# Mutating a minibinder against a histidine phosphatase family protein

The starting design was a 76-residue minibinder modelled against a histidine phosphatase family protein from Pseudomonadota.

Target sequence: MKRLTLVRHAKSDWSLPGQADWDRPLNRRGQRDAPEMARRLRSRRLKPDAMLSSPAVRALTTATVMARELKLPAARLRQDERLYLASAEDMLAVIRELGGDARHLMLFGHNPGITDFANRLSAGEHIDNLPTCGVFTAAFDVDRWAEIDWGGGIEPEFDYPKNHT

Starting binder: MSSSFKILDAEILAIISSGGVPIIEFKARVRDKDGTEFYVTVQVAMSEVSEDEDDDASDKMESAEDLFQQRIQNYQ

Predicted complex (target, then binder):
Amino acid sequence: MKRLTLVRHAKSDWSLPGQADWDRPLNRRGQRDAPEMARRLRSRRLKPDAMLSSPAVRALTTATVMARELKLPAARLRQDERLYLASAEDMLAVIRELGGDARHLMLFGHNPGITDFANRLSAGEHIDNLPTCGVFTAAFDVDRWAEIDWGGGIEPEFDYPKNHT
Amino acid sequence: MSSSFKILDAEILAIISSGGVPIIEFKARVRDKDGTEFYVTVQVAMSEVSEDEDDDASDKMESAEDLFQQRIQNYQ
Repeated sequence: MKRLTLVRHAKSDWSLPGQADWDRPLNRRGQRDAPEMARRLRSRRLKPDAMLSSPAVRALTTATVMARELKLPAARLRQDERLYLASAEDMLAVIRELGGDARHLMLFGHNPGITDFANRLSAGEHIDNLPTCGVFTAAFDVDRWAEIDWGGGIEPEFDYPKNHT
Repeated sequence: MSSSFKILDAEILAIISSGGVPIIEFKARVRDKDGTEFYVTVQVAMSEVSEDEDDDASDKMESAEDLFQQRIQNYQ
């Protein structure tokens, strides 16, 4: 059994025309939401043992903050450029290649690809949109990350900052 | 259906007002399936952005970016 958690980076700002998209930082709301969503995962006893992130500042900052809250060692957080504005197919390929020995892997990425990815992985209900700092979790009945496939994500769960339930 | 282009980088070139509607001009560096890299410029009018009742200005900009990415995949 492998568990995958997908996180859309927390809310960011545009500062001025000409700023590179890679360098956009989290805004104040994003800085509050990232640790809060990590605390919700911890309260559900979800304990990731590896993280993969887009190297974009907003995604990597979200991942770094959540790793701290979930007590994940820095060496277990890795970056991969293929995750920057990635398609669902790119994300699947990266997970299959780099998921390694993780039992619970978190992946930090971007819309619209990450919503598409969540929906195509899920054996359950479709979501309209993964909002910023939204969290999608599913389990896969596989022994290795190379074996995950479309539609194999069972018991899908979805949470997001404004979810007051 | 897979993406036709990999987006390698992006930026806002300009924010233009047309009839009181902001138009965001995005510039992206992309790579096609043959490995050729080039720039694409795409405009998104804020009137085209889907609205959620809880959306603030930052949420609307994120939606504009999503639409920009979709338009890149349809670029000729």

The binder's first strand lay along target Asp21, Trp22 and Leu85. Its helix ran past target Trp14 and Pro112, and acidic residues in the helix and preceding loop paired with target Arg8, Lys11, Arg24 and Arg29. All structures and binding effects here are computed predictions, not experimental findings. Each mutant was compared with the parent sequence, the best design up to that point.

## Glu11 to Phe, Glu62 to Asn, Glu65 to Tyr

Glu11 only grazed the target, Glu62 paired with target Arg8 and Arg24, and Glu65 with Arg24. With these mutations in the binder, predicted affinity fell. Asn62 hydrogen-bonded to target Ser12 and Trp14, and Tyr65 to Asp21, but giving up the salt bridges at both positions together may have cost more.

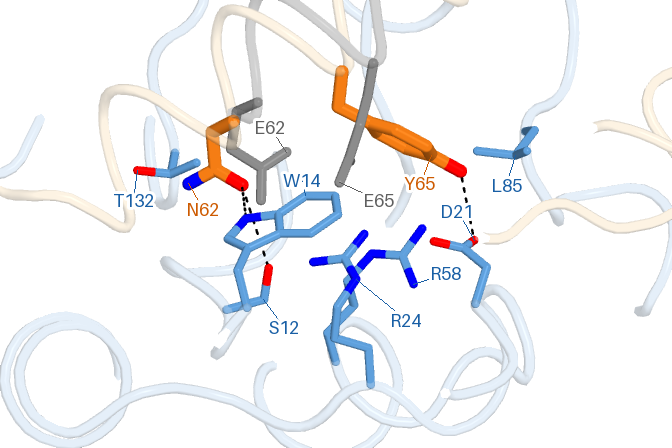
Glu62 to Asn and Glu65 to Tyr near target Trp14, Asp21 and Arg24, with old side chains gray, new ones orange and target residues blue. The close-ups each come from a single predicted structure, whose polar contacts are dashed; the description keeps to bonds found in a majority of the models.

## Lys6 to Arg, Asp59 to Asn

Lys6 hydrogen-bonded to the backbone of target Arg82 and Tyr84, while Asp59 paired with target Lys11 and Arg29. Predicted binding was essentially unaffected, and the parent stayed. In a shifted pose, Arg6 reached target Glu81 and Asp90, perhaps offsetting the salt bridges lost at position 59.

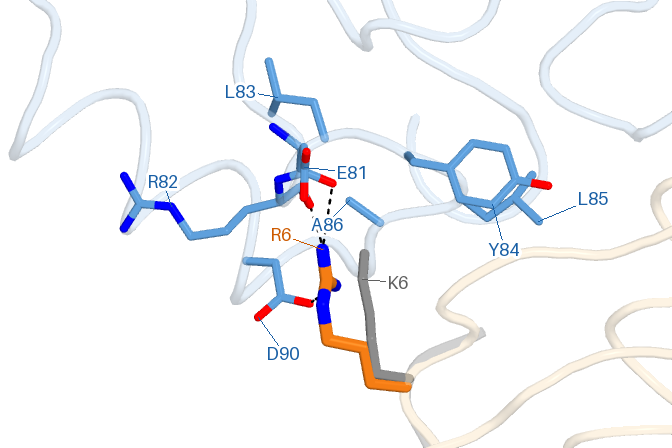
Lys6 to Arg beside target Glu81, Arg82 and Asp90.

## Ala10 to Met

Ala10 made a backbone hydrogen bond with target Asp21. Predicted binding went up, and this mutant became the parent sequence. Met10 lay against target Asp21 and Leu85, suggesting that its long, flexible side chain covered surface that alanine could not reach.

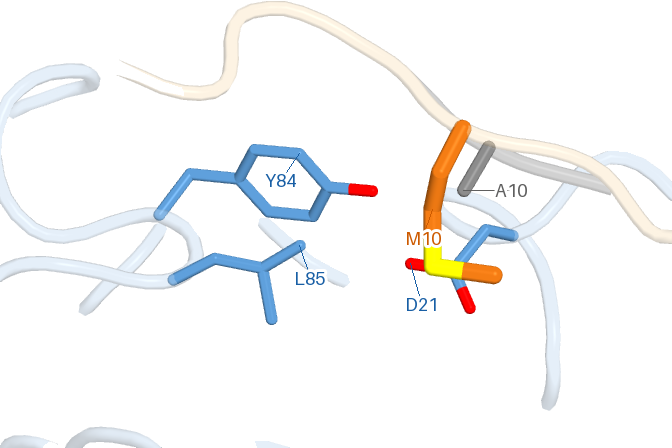
Ala10 to Met beside target Asp21, Tyr84 and Leu85.

## Ser2 to Tyr, Lys6 to Ile, Met10 to Thr

Ser2 brushed target Glu89, Lys6 held the target backbone and Asp90, and Met10 covered Leu85. Bearing these substitutions, the binder was predicted to bind much less strongly. The pose moved, Tyr2 and Ile6 found no steady partner, and Thr10 hydrogen-bonded to target Asp21. Losing both the lysine's bonds and the methionine's packing probably loosened the strand.

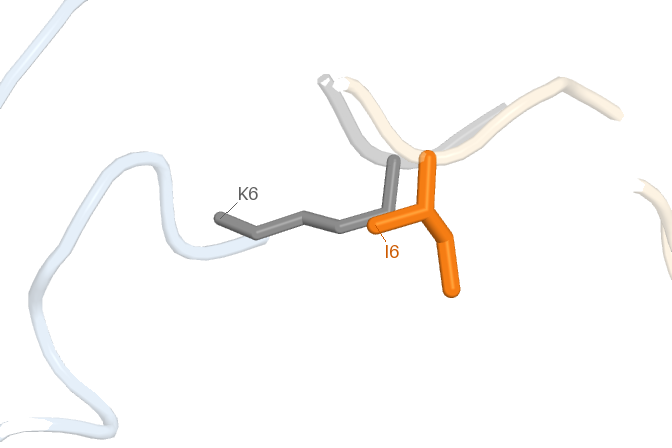
Lys6 to Ile, with the old binder laid onto the new pose and no target residue close enough to draw.

## Asp54 to Asn, Met61 to Phe, Gln69 to Asn

Asp54's backbone bonded to target Lys162, and Met61 rested on target Trp14. Gln69 touched target Leu85 and Pro112 and bonded to the Asn111 backbone. Together, these mutations impaired predicted binding. The pose shifted and Asn54 kept its bond, but Phe61 scarcely met Trp14 and Asn69 retained only Pro112. Poorer helix packing is a plausible cause.

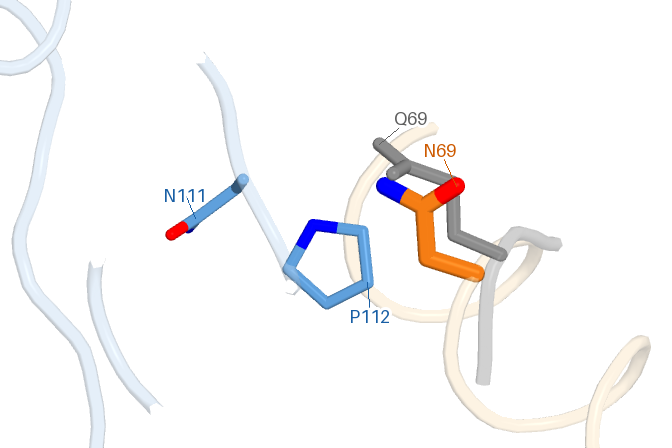
Gln69 to Asn near target Asn111 and Pro112, with the old binder laid onto the new pose.

## Glu37 to Arg, Glu62 to Asp

Glu37 had no steady target contact, while Glu62 engaged target Arg8, Ser12, Trp14 and Arg24. Under these mutations, predicted affinity went up, and both were carried forward. Arg37 also stayed clear of the target. Asp62 kept the Arg8 salt bridge and hydrogen-bonded to Trp14, but the contacts do not clearly explain the gain.

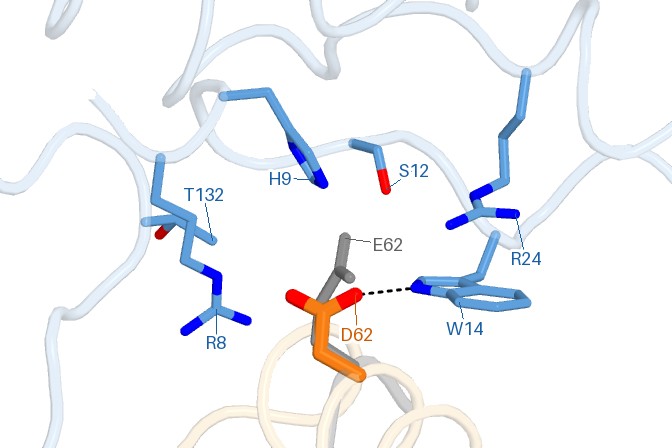
Glu62 to Asp among target Arg8, Ser12, Trp14 and Arg24.

## Gln69 to Arg

Gln69 sat against target Leu85 and Pro112. With arginine there, predicted affinity fell sharply, and no reliable pose emerged. A long, charged side chain may fit poorly against this largely nonpolar patch.

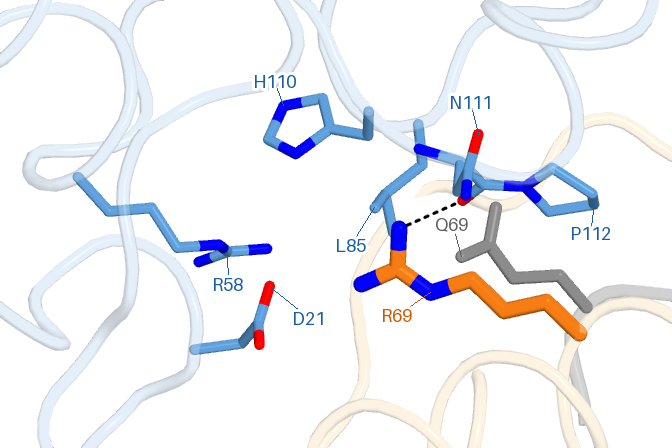
Gln69 to Arg near target Leu85, Asn111 and Pro112.

## Asp66 to Leu

Asp66 lay against target Asn111 and Pro112. Predicted binding suffered with leucine, which touched only Pro112. A small polar group may better suit this spot near target Asn111 and Arg8.

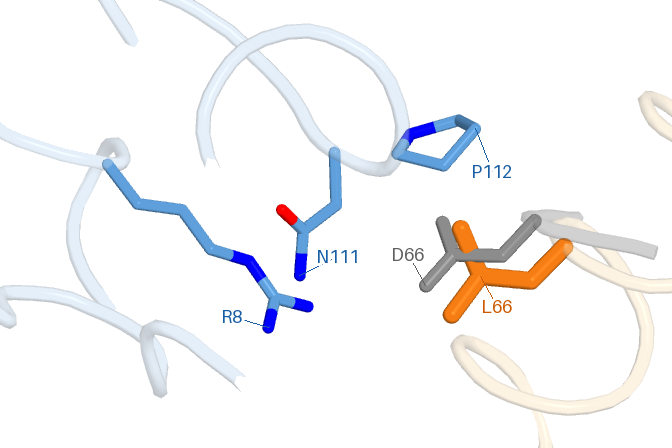
Asp66 to Leu beside target Arg8, Asn111 and Pro112.

## Glu65 to Asp

Glu65 touched target Trp14 and paired with target Arg24 and Arg58, but sat near the like-charged Asp21. Predicted binding stayed put, as did the parent. Asp65 kept only the Trp14 contact, so lost attraction and relieved repulsion may have cancelled.

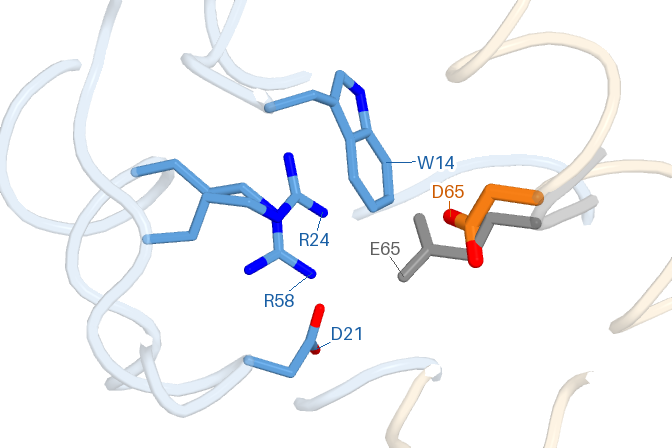
Glu65 to Asp near target Trp14, Asp21, Arg24 and Arg58.

## Ser58 to Lys, Asp59 to Thr, Asp66 to Glu

The binder's Ser58 bonded to the backbone of target Ser12, Asp59 paired with target Lys11, and Asp66 touched Asn111 and Pro112. This mutant was predicted to bind far less strongly. Glu66 gained a salt bridge to target Arg8 while Asp62 lost its own, and Lys58 and Thr59 made no lasting contact. Adding positive charge and removing an acid near target Lys11 probably contributed.

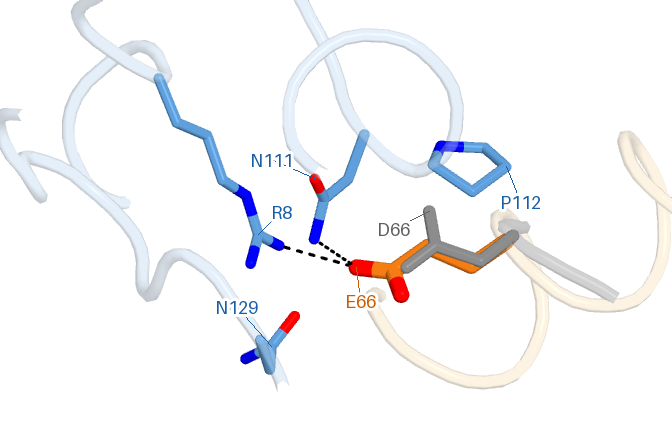
Asp66 to Glu beside target Arg8, Asn111 and Pro112.

## Asp56 to Ile, Met61 to Phe

Asp56 paired with target Lys11, and Met61 leaned on target Trp14. These mutations greatly impaired predicted binding, leaving no dependable pose. A lost charge pair or a rigid ring beside Trp14 could be responsible, but neither was tested alone.

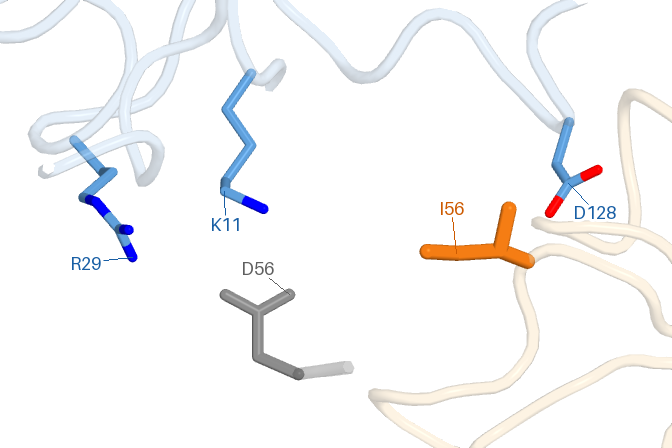
Asp56 to Ile near target Lys11 and Arg29, with the mutant laid onto the parent's pose.

## Leu8 to Ser, Asp62 to Asn, Asp66 to Glu

Leu8's backbone bonded to target Trp22, Asp62 engaged target Arg8 and Trp14, and Asp66 met Asn111 and Pro112. Under these mutations, predicted affinity dropped steeply, and the binder could not be placed with confidence. Asn62 and Glu66 had each appeared in a weaker mutant before, making both suspects, though Ser8 may also have unsettled the strand.

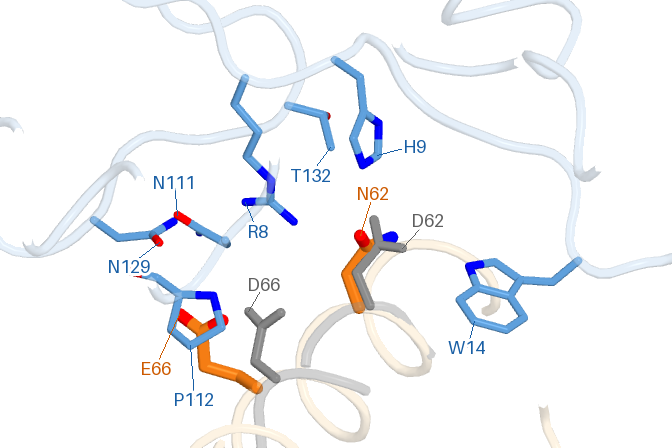
Asp62 to Asn and Asp66 to Glu near target Arg8, Trp14 and Asn111, with the mutant laid onto the parent's pose.

## Ser2 to Pro, Asp62 to Glu, Gln69 to Val

Ser2 had no steady partner, Asp62 held target Arg8 and Trp14, and Gln69 met target Leu85, Asn111 and Pro112. With these mutations, predicted affinity held, and the parent was retained. Pro2 stayed free, and Glu62 engaged target Ser12, Trp14 and Arg24. Val69 lost the Asn111 bond but still covered Leu85 and Pro112, suggesting that packing matters more there.

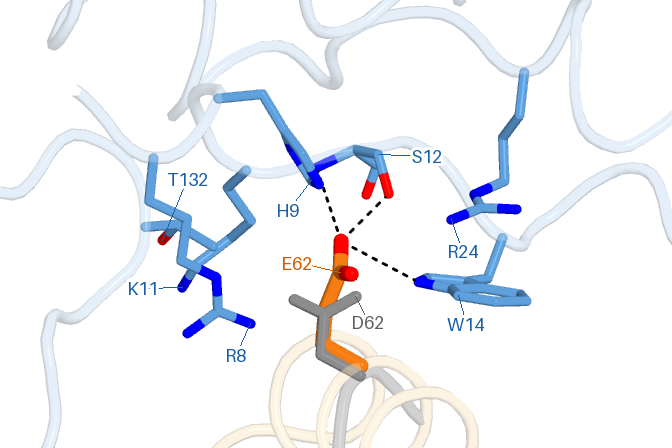
Asp62 to Glu among target Ser12, Trp14, Arg24 and Thr132.

## Ser2 to Pro, Ser58 to Asp, Glu65 to Ser

Ser2 lacked steady contacts, and Ser58 bonded to target Ser12. Glu65 touched target Trp14, between Asp21 and the target's Arg24 and Arg58. Predicted binding improved, and this mutant became the parent sequence. Pro2 remained free. Asp58 nestled against target Lys11 and Trp14 and hydrogen-bonded to Asn27 and the Trp14 backbone, despite nearby Asp13. Ser65 kept the Trp14 contact while shedding both salt bridges and repulsion. The new bonds from Asp58 may explain the gain, although no mutant isolated them.

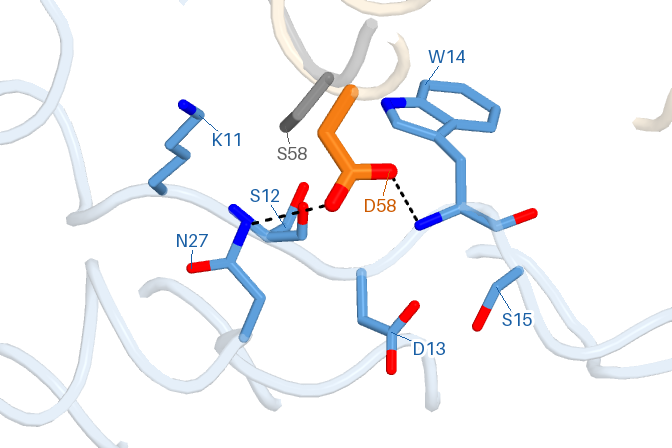
Ser58 to Asp among target Lys11, Asp13, Trp14 and Asn27.

## Ser3 to Pro

Ser3 made no steady target contact. Predicted binding stayed about level, and the mutation was not kept. Pro3 touched target Ser87, apparently too peripheral a contact to matter.

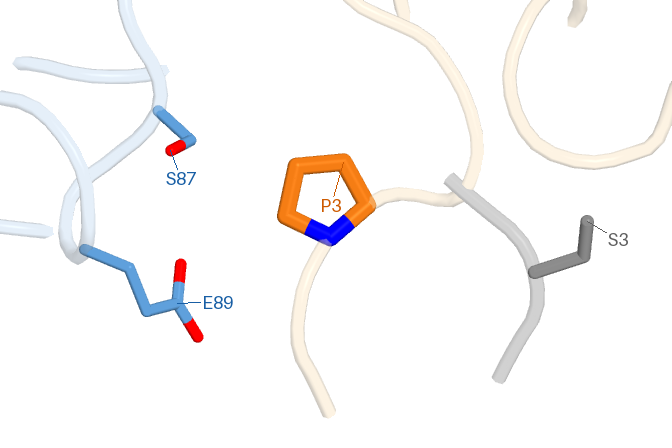
Ser3 to Pro near target Ser87 and Glu89, with the old binder laid onto the new pose.

## Pro22 to Thr

Pro22, in the binder's second strand, had no steady target contact. Bearing threonine there, the binder was predicted to bind much less strongly. Thr22 did not engage the target either, and contacts elsewhere were both gained and lost. They do not explain the drop, though the proline may help shape the binder's fold.

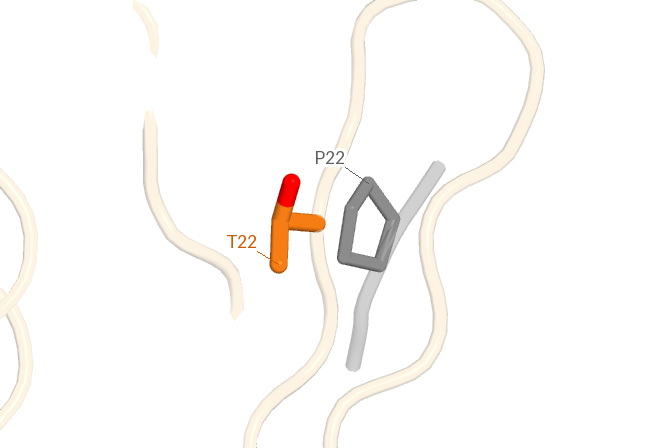
Pro22 to Thr, with no target residue close enough to draw.

## The resulting design

The best design carried Ser2 to Pro, Ala10 to Met, Glu37 to Arg, Ser58 to Asp, Glu62 to Asp and Glu65 to Ser. It was predicted to bind far better than the start, with a confidently modelled interface.

Final binder: MPSSFKILDMEILAIISSGGVPIIEFKARVRDKDGTRFYVTVQVAMSEVSEDEDDDADDKMDSASDLFQQRIQNYQ

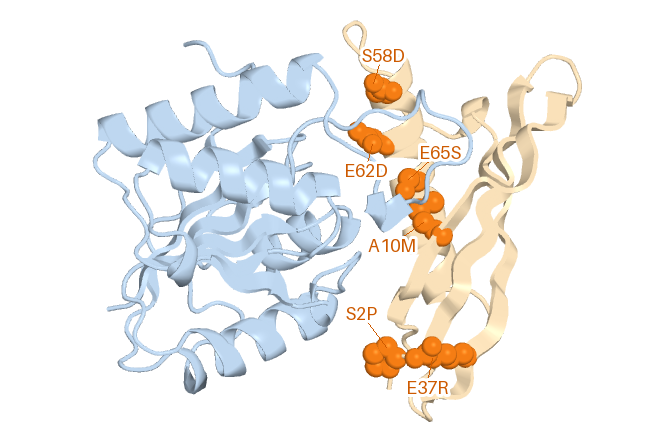
The whole final complex, with the target pale blue, the binder pale orange and side chains that differ from the start as orange spheres.

## What this target wants from a binder

On the binder's first strand, the predictions favored a long basic side chain at position 6 near target Arg82, a backbone bond from position 8 to target Trp22, and nonpolar cover for target Leu85 from Ile7 and Met10.

In the loop and helix, they favored acids at 56, 58 and 59 around target Lys11, though Asn59 was tolerated alongside Arg6. Target Trp14 was best surrounded by Ile12, Met61, an acid at 62 and a small residue at 65. Near target Pro112, the models preferred Asp66 and an uncharged residue at 69 that also reached Leu85, such as glutamine or valine.

The predictions argued against Arg69, Leu66 and Thr22, each tested alone. Ile6, Lys58, Phe61, Asn62 and Glu66 were among the residues seen only in combinations predicted to bind more weakly, so the case against them is less certain.